# Nanobody variants against a polyketide cyclase

How do you bind a surface where oily and water-loving groups sit side by side? That is the problem posed by this site on a polyketide cyclase from Nocardioidaceae. Valine, leucine and methionine lie among acidic side chains, hydroxyls and exposed backbone, and any polar group that a binder covers must give up some of its water.

Here is the target: MSFEYEHTVTTTATPGDVWALWSNVGCWHRWDPAVDQVAIEGHFGEGAAGTLVLTSGVEAPFILEIVEPCARYLDRVTLGDLVVRIDHQVKETAEGSEITVRTTIEGPAAEEVGPMVTADTPRALETLVAMAEKRP

And here is our starting nanobody: EVQLLESGGGEVQPGGSLRLSCAASGFAVSDVYMHWYRQAPGKQREWVSTILPNGYTVYAESVKGRFTISRDNAKNTLYLQMSSLRAEDTAVYYCARPDEYVKSGHVWGQGTLVTVKP

Predicted complex (target, then binder):
């Protein structure tokens, strides 16, 4: 079974400003209300493995499947029997940037778990934008 | 007002089974994430398993396939069925829920000791 979700926001921040926040996994907890702590092996790059500790208390391993600096990263998170892919994209616009986060969830109960997993995405992006807009 | 009380710990041989219980009061176990954690002597407390409000369950890799989290909403009780127990499962087991007021904080029970002896 599968579940798909997408949310798009705009910002006056540049793709580089957004990327500085995305590529710093130690600060994900500041903009993503679902994240308590993140550990990653090595640098923020394709194939890097890590562990998410969620504010719910759940701990989930992840792998960065795609990393395109200043443009896109995709993390694949294992949640029980579910595979959660969260595709983060930023592109330049005339007024700053457009950010799209697309979450796909595959596995048993994906349609039941999906809304719970994605409920905070709009708030997370609102905070991310506010933080990115305050950078020099 | 929020209370969690674990029971069911004890001594067991390797390969044996135990069922832990966590009686909750002050909230409904079906309304929140409910967790089991454990702490072996000299080690950090580690996450074991979670049941989500909708009933979906997740497990740490070290216990997957051997432990089953469940709940009885009518009794407001969380369970951990443990089977195929190993020496490394020896620990104090805690049930927990997220704290309403502290981000990433938890409300903990007092724990129940599980000892797996050779």
């Amino acid at each position: 079974m599968s579940f798909e979700y997408e949310h798009t926001v705009t910002t006056t921040a540049t793709p580089g400003d957004v990327w500085a926040l995305w590529s710093n996994v130690g600060c994900w907890h500041r903009w993503d209300p679902a994240v308590d702590q993140v550990a990653i092996e090595g640098h923020f790059g394709e194939g890097a493995a890590g562990t998410l500790v969620l504010t719910s208390g759940v701990e989930a391993p992840f792998i960065l499947e795609i990393v395109e600096p200043c443009a896109r990263y995709l993390d694949r998170v294992t949640l029980g029997d579910l595979v959660v892919r969260i595709d983060h994209q930023v592109k330049e616009t005339a007024e700053g940037s457009e950010i799209t986060v697309r979450t796909t969830i595959e596995g048993p109960a994906a349609e039941e778990v999906g809304p719970m997993v994605t409920a905070d995405t709009p708030r997370a992006l609102e905070t991310l934008v506010a933080m990115a807009e305050k950078r020099p | 007002e929020v209370q969690l009380l674990e029971s069911g710990g004890g001594e067991v041989q390797p390969g044996g089974s135990l069922r832990l219980s966590c009686a909750a009061s002050g909230f409904a176990v079906s309304d929140v994430y409910m967790h089991w954690y454990r702490q072996a002597p000299g080690k950090q407390r580690e996450w074991v398993s979670t049941i989500l409000p909708n009933g979906y369950t997740v497990y740490a890799e070290s216990v997957k396939g051997r432990f089953t989290i469940s709940r009885d909403n009518a009794k407001n009780t969380l369970y951990l069925q443990m089977s195929s127990l190993r020496a490394e499962d020896t620990a104090v087991y805690y049930c927990a829920r997220p704290d309403e007021y502290v981000k990433s904080g938890h409300v903990w029970g007092q724990g129940t000791l599980v000892t797996v002896k050779p």

All the structures and binding effects here come from computation, with none measured. Numbering runs sequentially along each chain and follows no antibody scheme. Every mutation is in the binder, mostly within its three binding loops, CDR1 to CDR3. We compare each design with the running best, initially the starting nanobody, which cannot be placed on the target with confidence.

1. The model suggests that changing tyrosine 33 to threonine, in CDR1, leaves affinity for the target lower than before. A broad aromatic ring gives way to a short, branched alcohol. Neither version has a reliable placement, so no contact explains the drop, and we keep tyrosine.

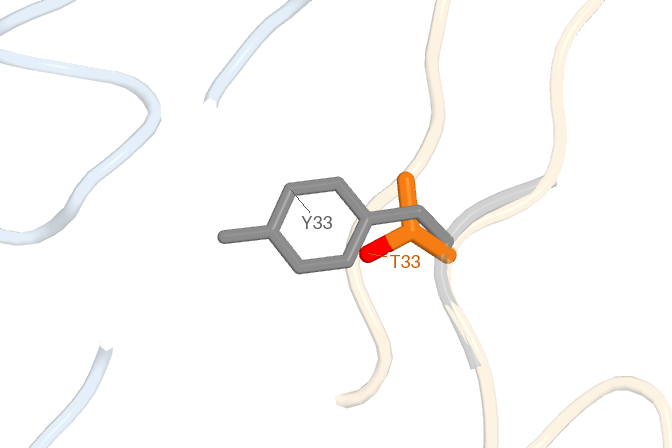
Tyrosine 33 (gray) to threonine (orange), with the old binder laid onto the new pose and no target residue (otherwise blue) near enough to draw. These views use one predicted model apiece and draw its polar contacts as dashes; a bond that most other predictions lack is treated as absent in the text.

2. Against the target, serine 104 to threonine, in CDR3, is predicted to make for a worse binder. The hydroxyl survives and gains a neighbouring methyl group. With both poses uncertain, we cannot say what that methyl disturbs. Serine stays.

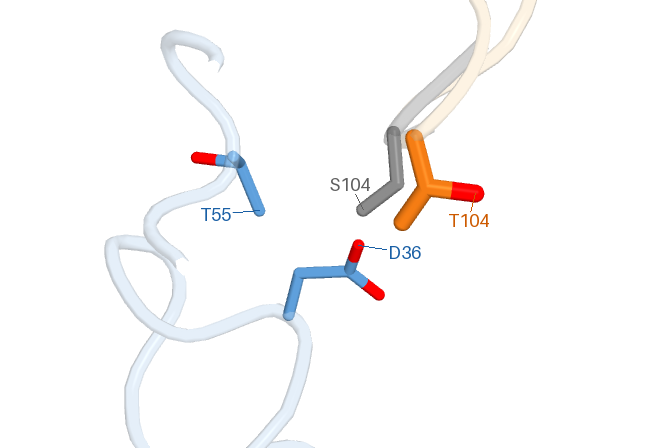
Serine 104 to threonine, with target Asp36 and Thr55.

3. The computed consequence of asparagine 54 to glutamate, in CDR2, is weakened binding. A neutral amide becomes a longer, negatively charged side chain. That might be unwelcome on an acidic target, but without a dependable pose for either design, repulsion is only a guess.

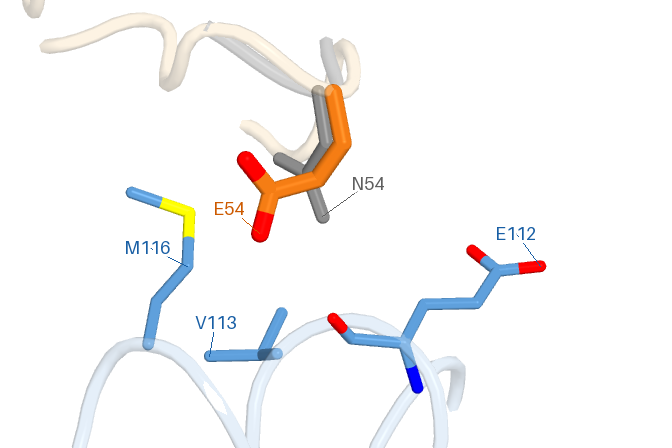
Asparagine 54 to glutamate, with target Glu112, Val113 and Met116.

4. The model suggests that tyrosine 56 to leucine, also in CDR2, lowers affinity. Leucine is hydrophobic but offers neither a flat ring nor a hydroxyl. The binding geometry is unresolved before and after, so we cannot tell which loss matters.

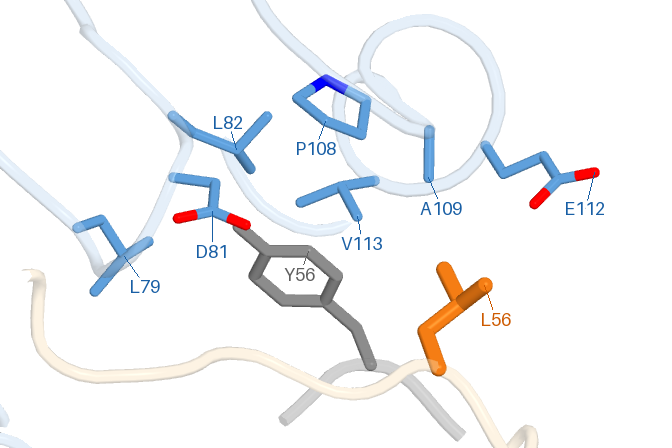
Tyrosine 56 to leucine, with target residues including Leu79, Asp81, Leu82 and Val113.

5. Lysine 103 to tyrosine, in CDR3, is expected to make a poorer binder. We trade a flexible, positively charged chain for a neutral ring. Again, neither design settles convincingly on the target, leaving the cause open. The starting nanobody remains the running best.

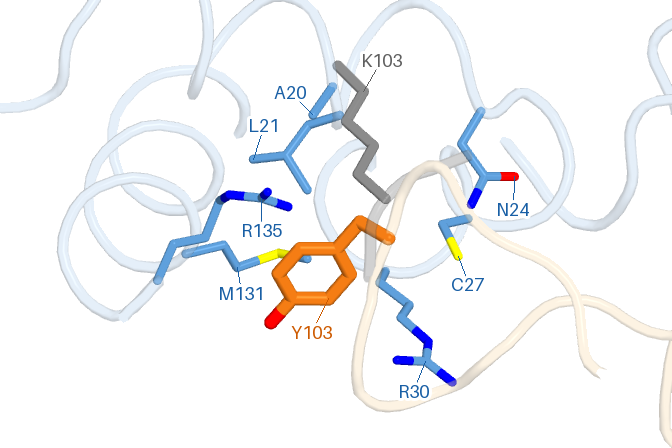
Lysine 103 to tyrosine, with the old binder laid onto the new pose and target residues including Asn24, Arg30 and Met131.

6. The predicted consequence of leucine 52 to phenylalanine, in CDR2, is greatly strengthened binding. The leucine version has no trustworthy pose, whereas Phe52 rests against target Val58, Leu79 and Met116. All are nonpolar, and a broad, rigid ring plausibly covers them more fully than leucine can. This design becomes the running best.

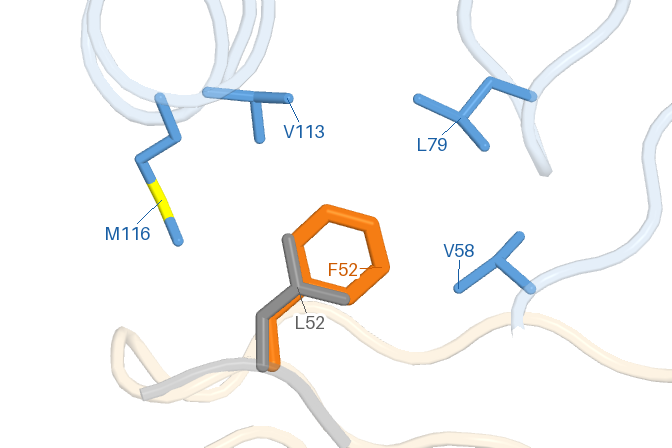
Leucine 52 to phenylalanine, with target Val58, Leu79, Val113 and Met116.

7. The model suggests that tyrosine 33 to asparagine leaves affinity far lower than before. In the running best, Tyr33 lies against target Ser56 and Val58; with asparagine, the whole placement becomes doubtful. A small polar side chain probably cannot replace the ring's packing surface, which would also fit the result with threonine.

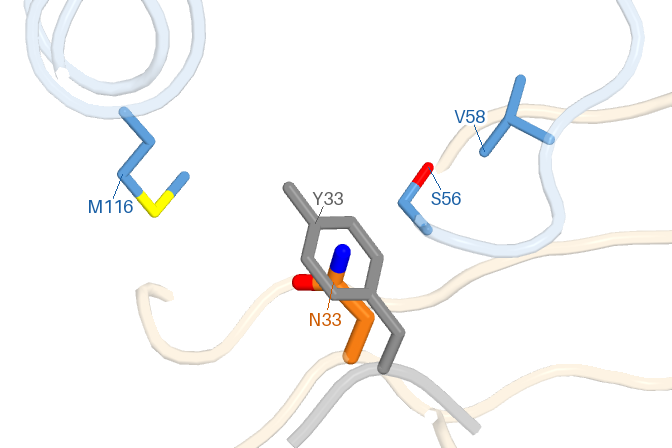
Tyrosine 33 to asparagine, with target Ser56, Val58 and Met116.

8. Against the target, asparagine 54 to isoleucine makes for a better binder in the prediction. Asparagine touches only target Met116, while isoleucine also reaches Glu112 and Val113 in the same helical stretch. Hydrocarbon seems to suit this partly oily surface better than an amide or the earlier glutamate does. We carry Ile54 forward with Phe52.

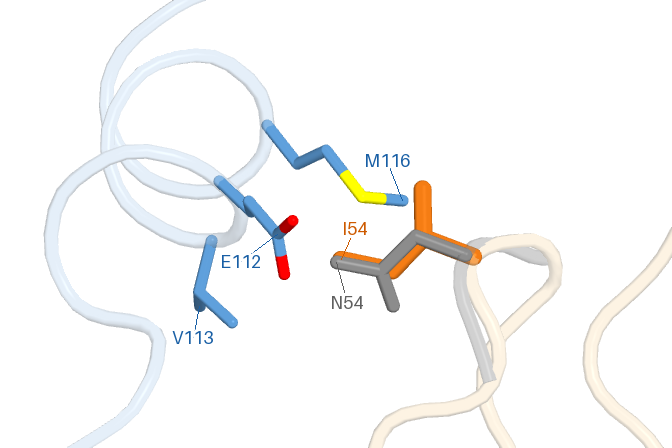
Asparagine 54 to isoleucine, with target Glu112, Val113 and Met116.

9. The modelled consequence of serine 104 to arginine is weaker binding. Serine sits against target Asp36 and hydrogen-bonds to it. Arginine forms a salt bridge with that aspartate, hydrogen-bonds to the target backbone at His29 and Val35, and leans on target His29, Asp36 and Thr55. These richer contacts do not explain the loss. Perhaps immobilizing and dehydrating a long, charged chain costs more than it returns. We keep serine.

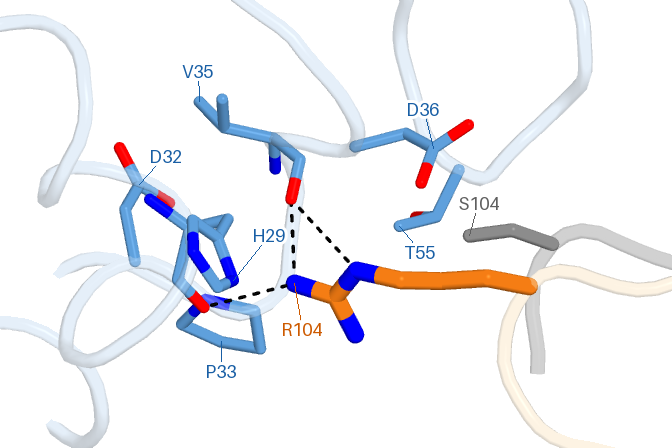
Serine 104 to arginine, with target residues including His29, Val35, Asp36 and Thr55.

10. The model suggests that threonine 50 to phenylalanine, in CDR2, sharply reduces affinity. Threonine nestles against target Val58, and with phenylalanine there is no longer a credible pose. Although a ring is chemically compatible with valine, there may simply be no room for one here. Threonine stays.

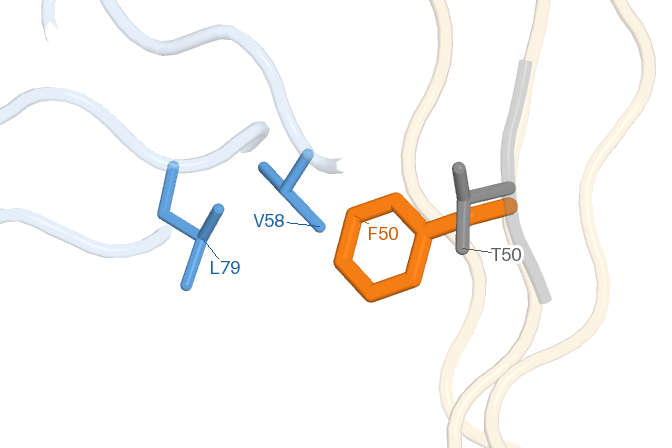
Threonine 50 to phenylalanine, with target Val58 and Leu79.

11. Tyrosine 33 to glutamine is predicted to give a worse binder. In the running best, the ring now contacts target Ser56, Val58 and Met116. Glutamine exchanges that packing for a hydrogen bond to Ser56, and binder His106 gains a bond to the same serine's backbone. Meanwhile, binder Pro53 and Ile54 lose touch with target Met116. The new polar contacts apparently fail to repay the lost packing.

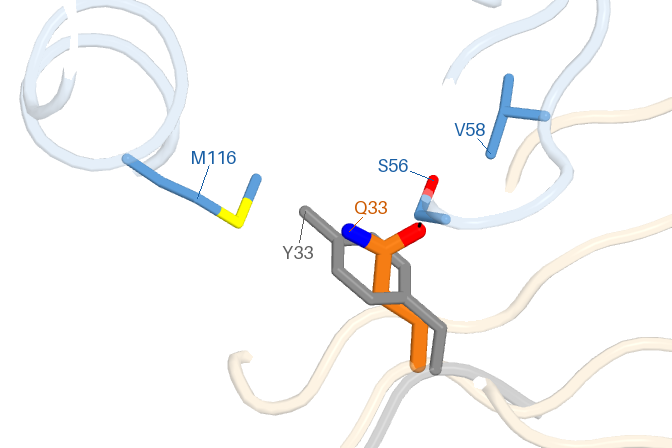
Tyrosine 33 to glutamine, with target Ser56, Val58 and Met116.

12. The computed consequence of phenylalanine 52 to threonine is greatly weakened binding. The ring currently presses against target Leu79 and Met116, and with threonine the placement becomes unreliable. A short, partly polar side chain presumably cannot span those hydrophobic residues.

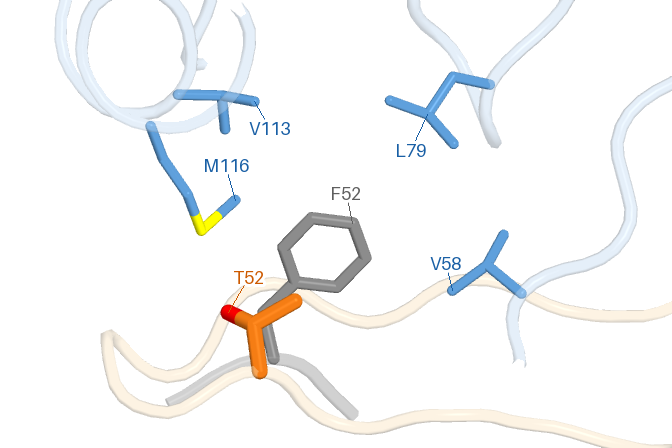
Phenylalanine 52 to threonine, with target Val58, Leu79, Val113 and Met116.

13. The model suggests that phenylalanine 52 to alanine leaves affinity far lower. A lone methyl replaces the ring that meets target Leu79 and Met116, and no convincing pose emerges. Since alanine and leucine both fall well short, being nonpolar seems insufficient without the ring's size or shape. Phe52 stays.

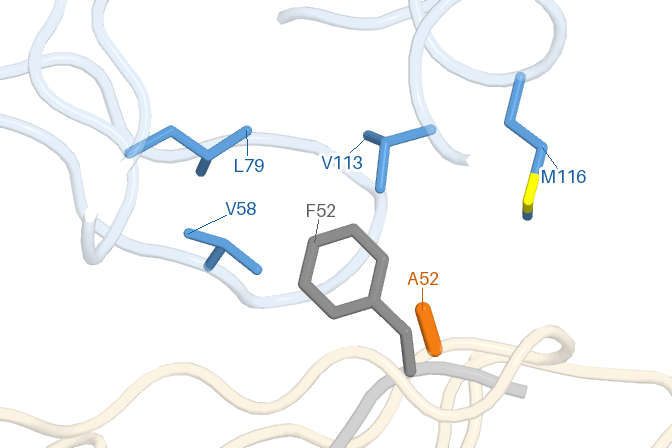
Phenylalanine 52 to alanine, with target Val58, Leu79, Val113 and Met116.

14. Against the target, histidine 35 to asparagine, in CDR1, is predicted to make for a much better binder. Both residues hydrogen-bond to the backbone of target Ser56, but asparagine gives up histidine's contact with target Gly57. Elsewhere, binder Lys103 gains hydrogen bonds to the target backbone at Asp32 and Val35. The smaller side chain may let the surfaces settle together so that CDR3 engages more closely. Asn35 joins the running best.

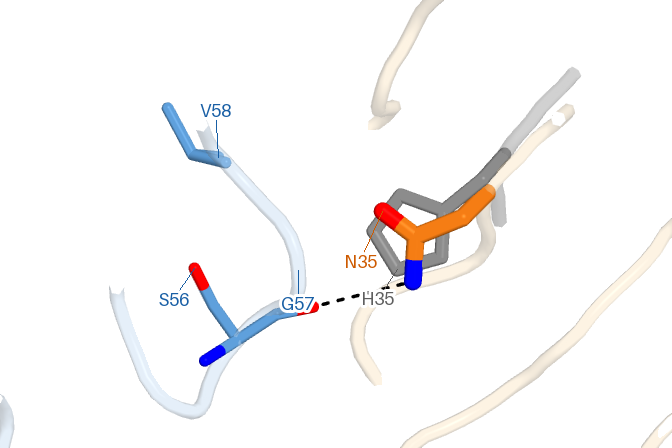
Histidine 35 to asparagine, with target Ser56, Gly57 and Val58.

15. The expected consequence of tyrosine 33 to phenylalanine is roughly preserved binding. Either ring lies against target Ser56 and Met116, although binder Ile54 loses its own contact with that methionine. Taken with threonine, asparagine and glutamine, this suggests that the ring matters and its hydroxyl adds little. With no clear gain, we retain tyrosine.

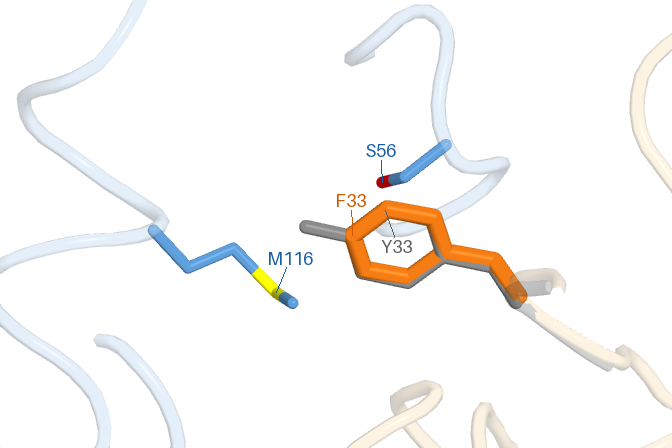
Tyrosine 33 to phenylalanine, with target Ser56 and Met116.

16. The model suggests that valine 58 to tyrosine, in the binder's CDR2, leaves affinity much lower than before. Tyrosine keeps valine's contacts with target Val58, Leu79 and Gly80 and adds hydrogen bonds to the target backbone at Glu59 and Thr78. Target Val58 also gains binder Phe52 as a neighbour while losing binder Trp47. The extra bulk may disturb the surrounding fit, though the contacts hardly explain so large a drop. We keep valine.

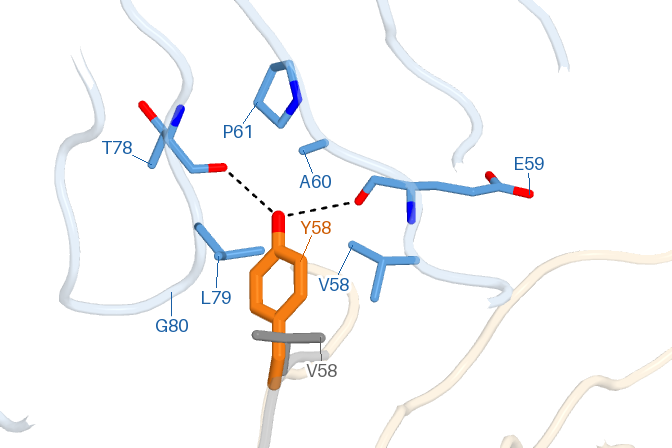
Binder valine 58 to tyrosine, with target residues including Val58, Glu59, Thr78, Leu79 and Gly80.

The best design of the series, then, is design 14, which combines leucine 52 to phenylalanine, asparagine 54 to isoleucine and histidine 35 to asparagine. It is predicted to bind far better than the start, and its interface is modelled with confidence.

Its sequence is: EVQLLESGGGEVQPGGSLRLSCAASGFAVSDVYMNWYRQAPGKQREWVSTIFPIGYTVYAESVKGRFTISRDNAKNTLYLQMSSLRAEDTAVYYCARPDEYVKSGHVWGQGTLVTVKP

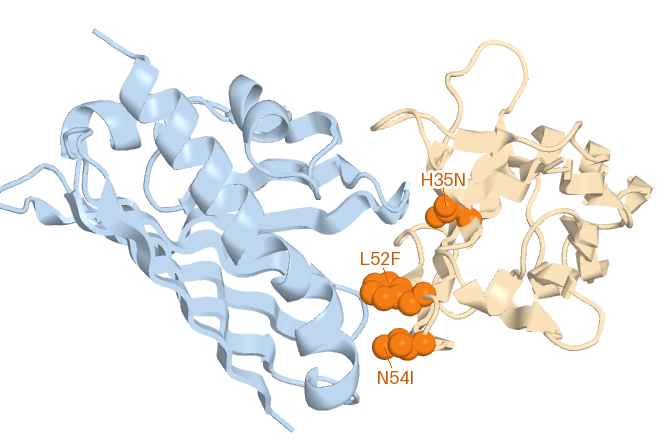
The whole final complex, with the target pale blue, the binder pale orange and the side chains that differ from the start as orange spheres.

So what does this target want from a binder? The predictions favor hydrophobic cover over target Val58, Leu79, Val113 and Met116. On the binder, that means phenylalanine at 52, a nonpolar side chain such as isoleucine at 54, and an aromatic ring at 33. Compact residues are favored at binder positions 50 and 58, which join the framework's Trp47 around target Val58.

Around that patch, the predictions favor polar groups that meet the target's backbone. Binder Asn35 bonds to it at Ser56, binder Tyr37 at Gly57, binder Tyr56 at Leu79, Asp81 and Leu82, and binder Lys103 at His29, Asp32 and Val35. The binder's small Ser104 pairs with target Asp36. Trp47 and Tyr37 are never varied, so their importance is inferred from contacts alone.

The predictions argue against small or polar replacements for the binder's rings at 33 and 52, negative charge at 54, leucine at 56, tyrosine at 103, and extra bulk at 35, 50, 58 or 104. At this site, they favor a side chain that fits its space over one that merely adds hydrogen bonds.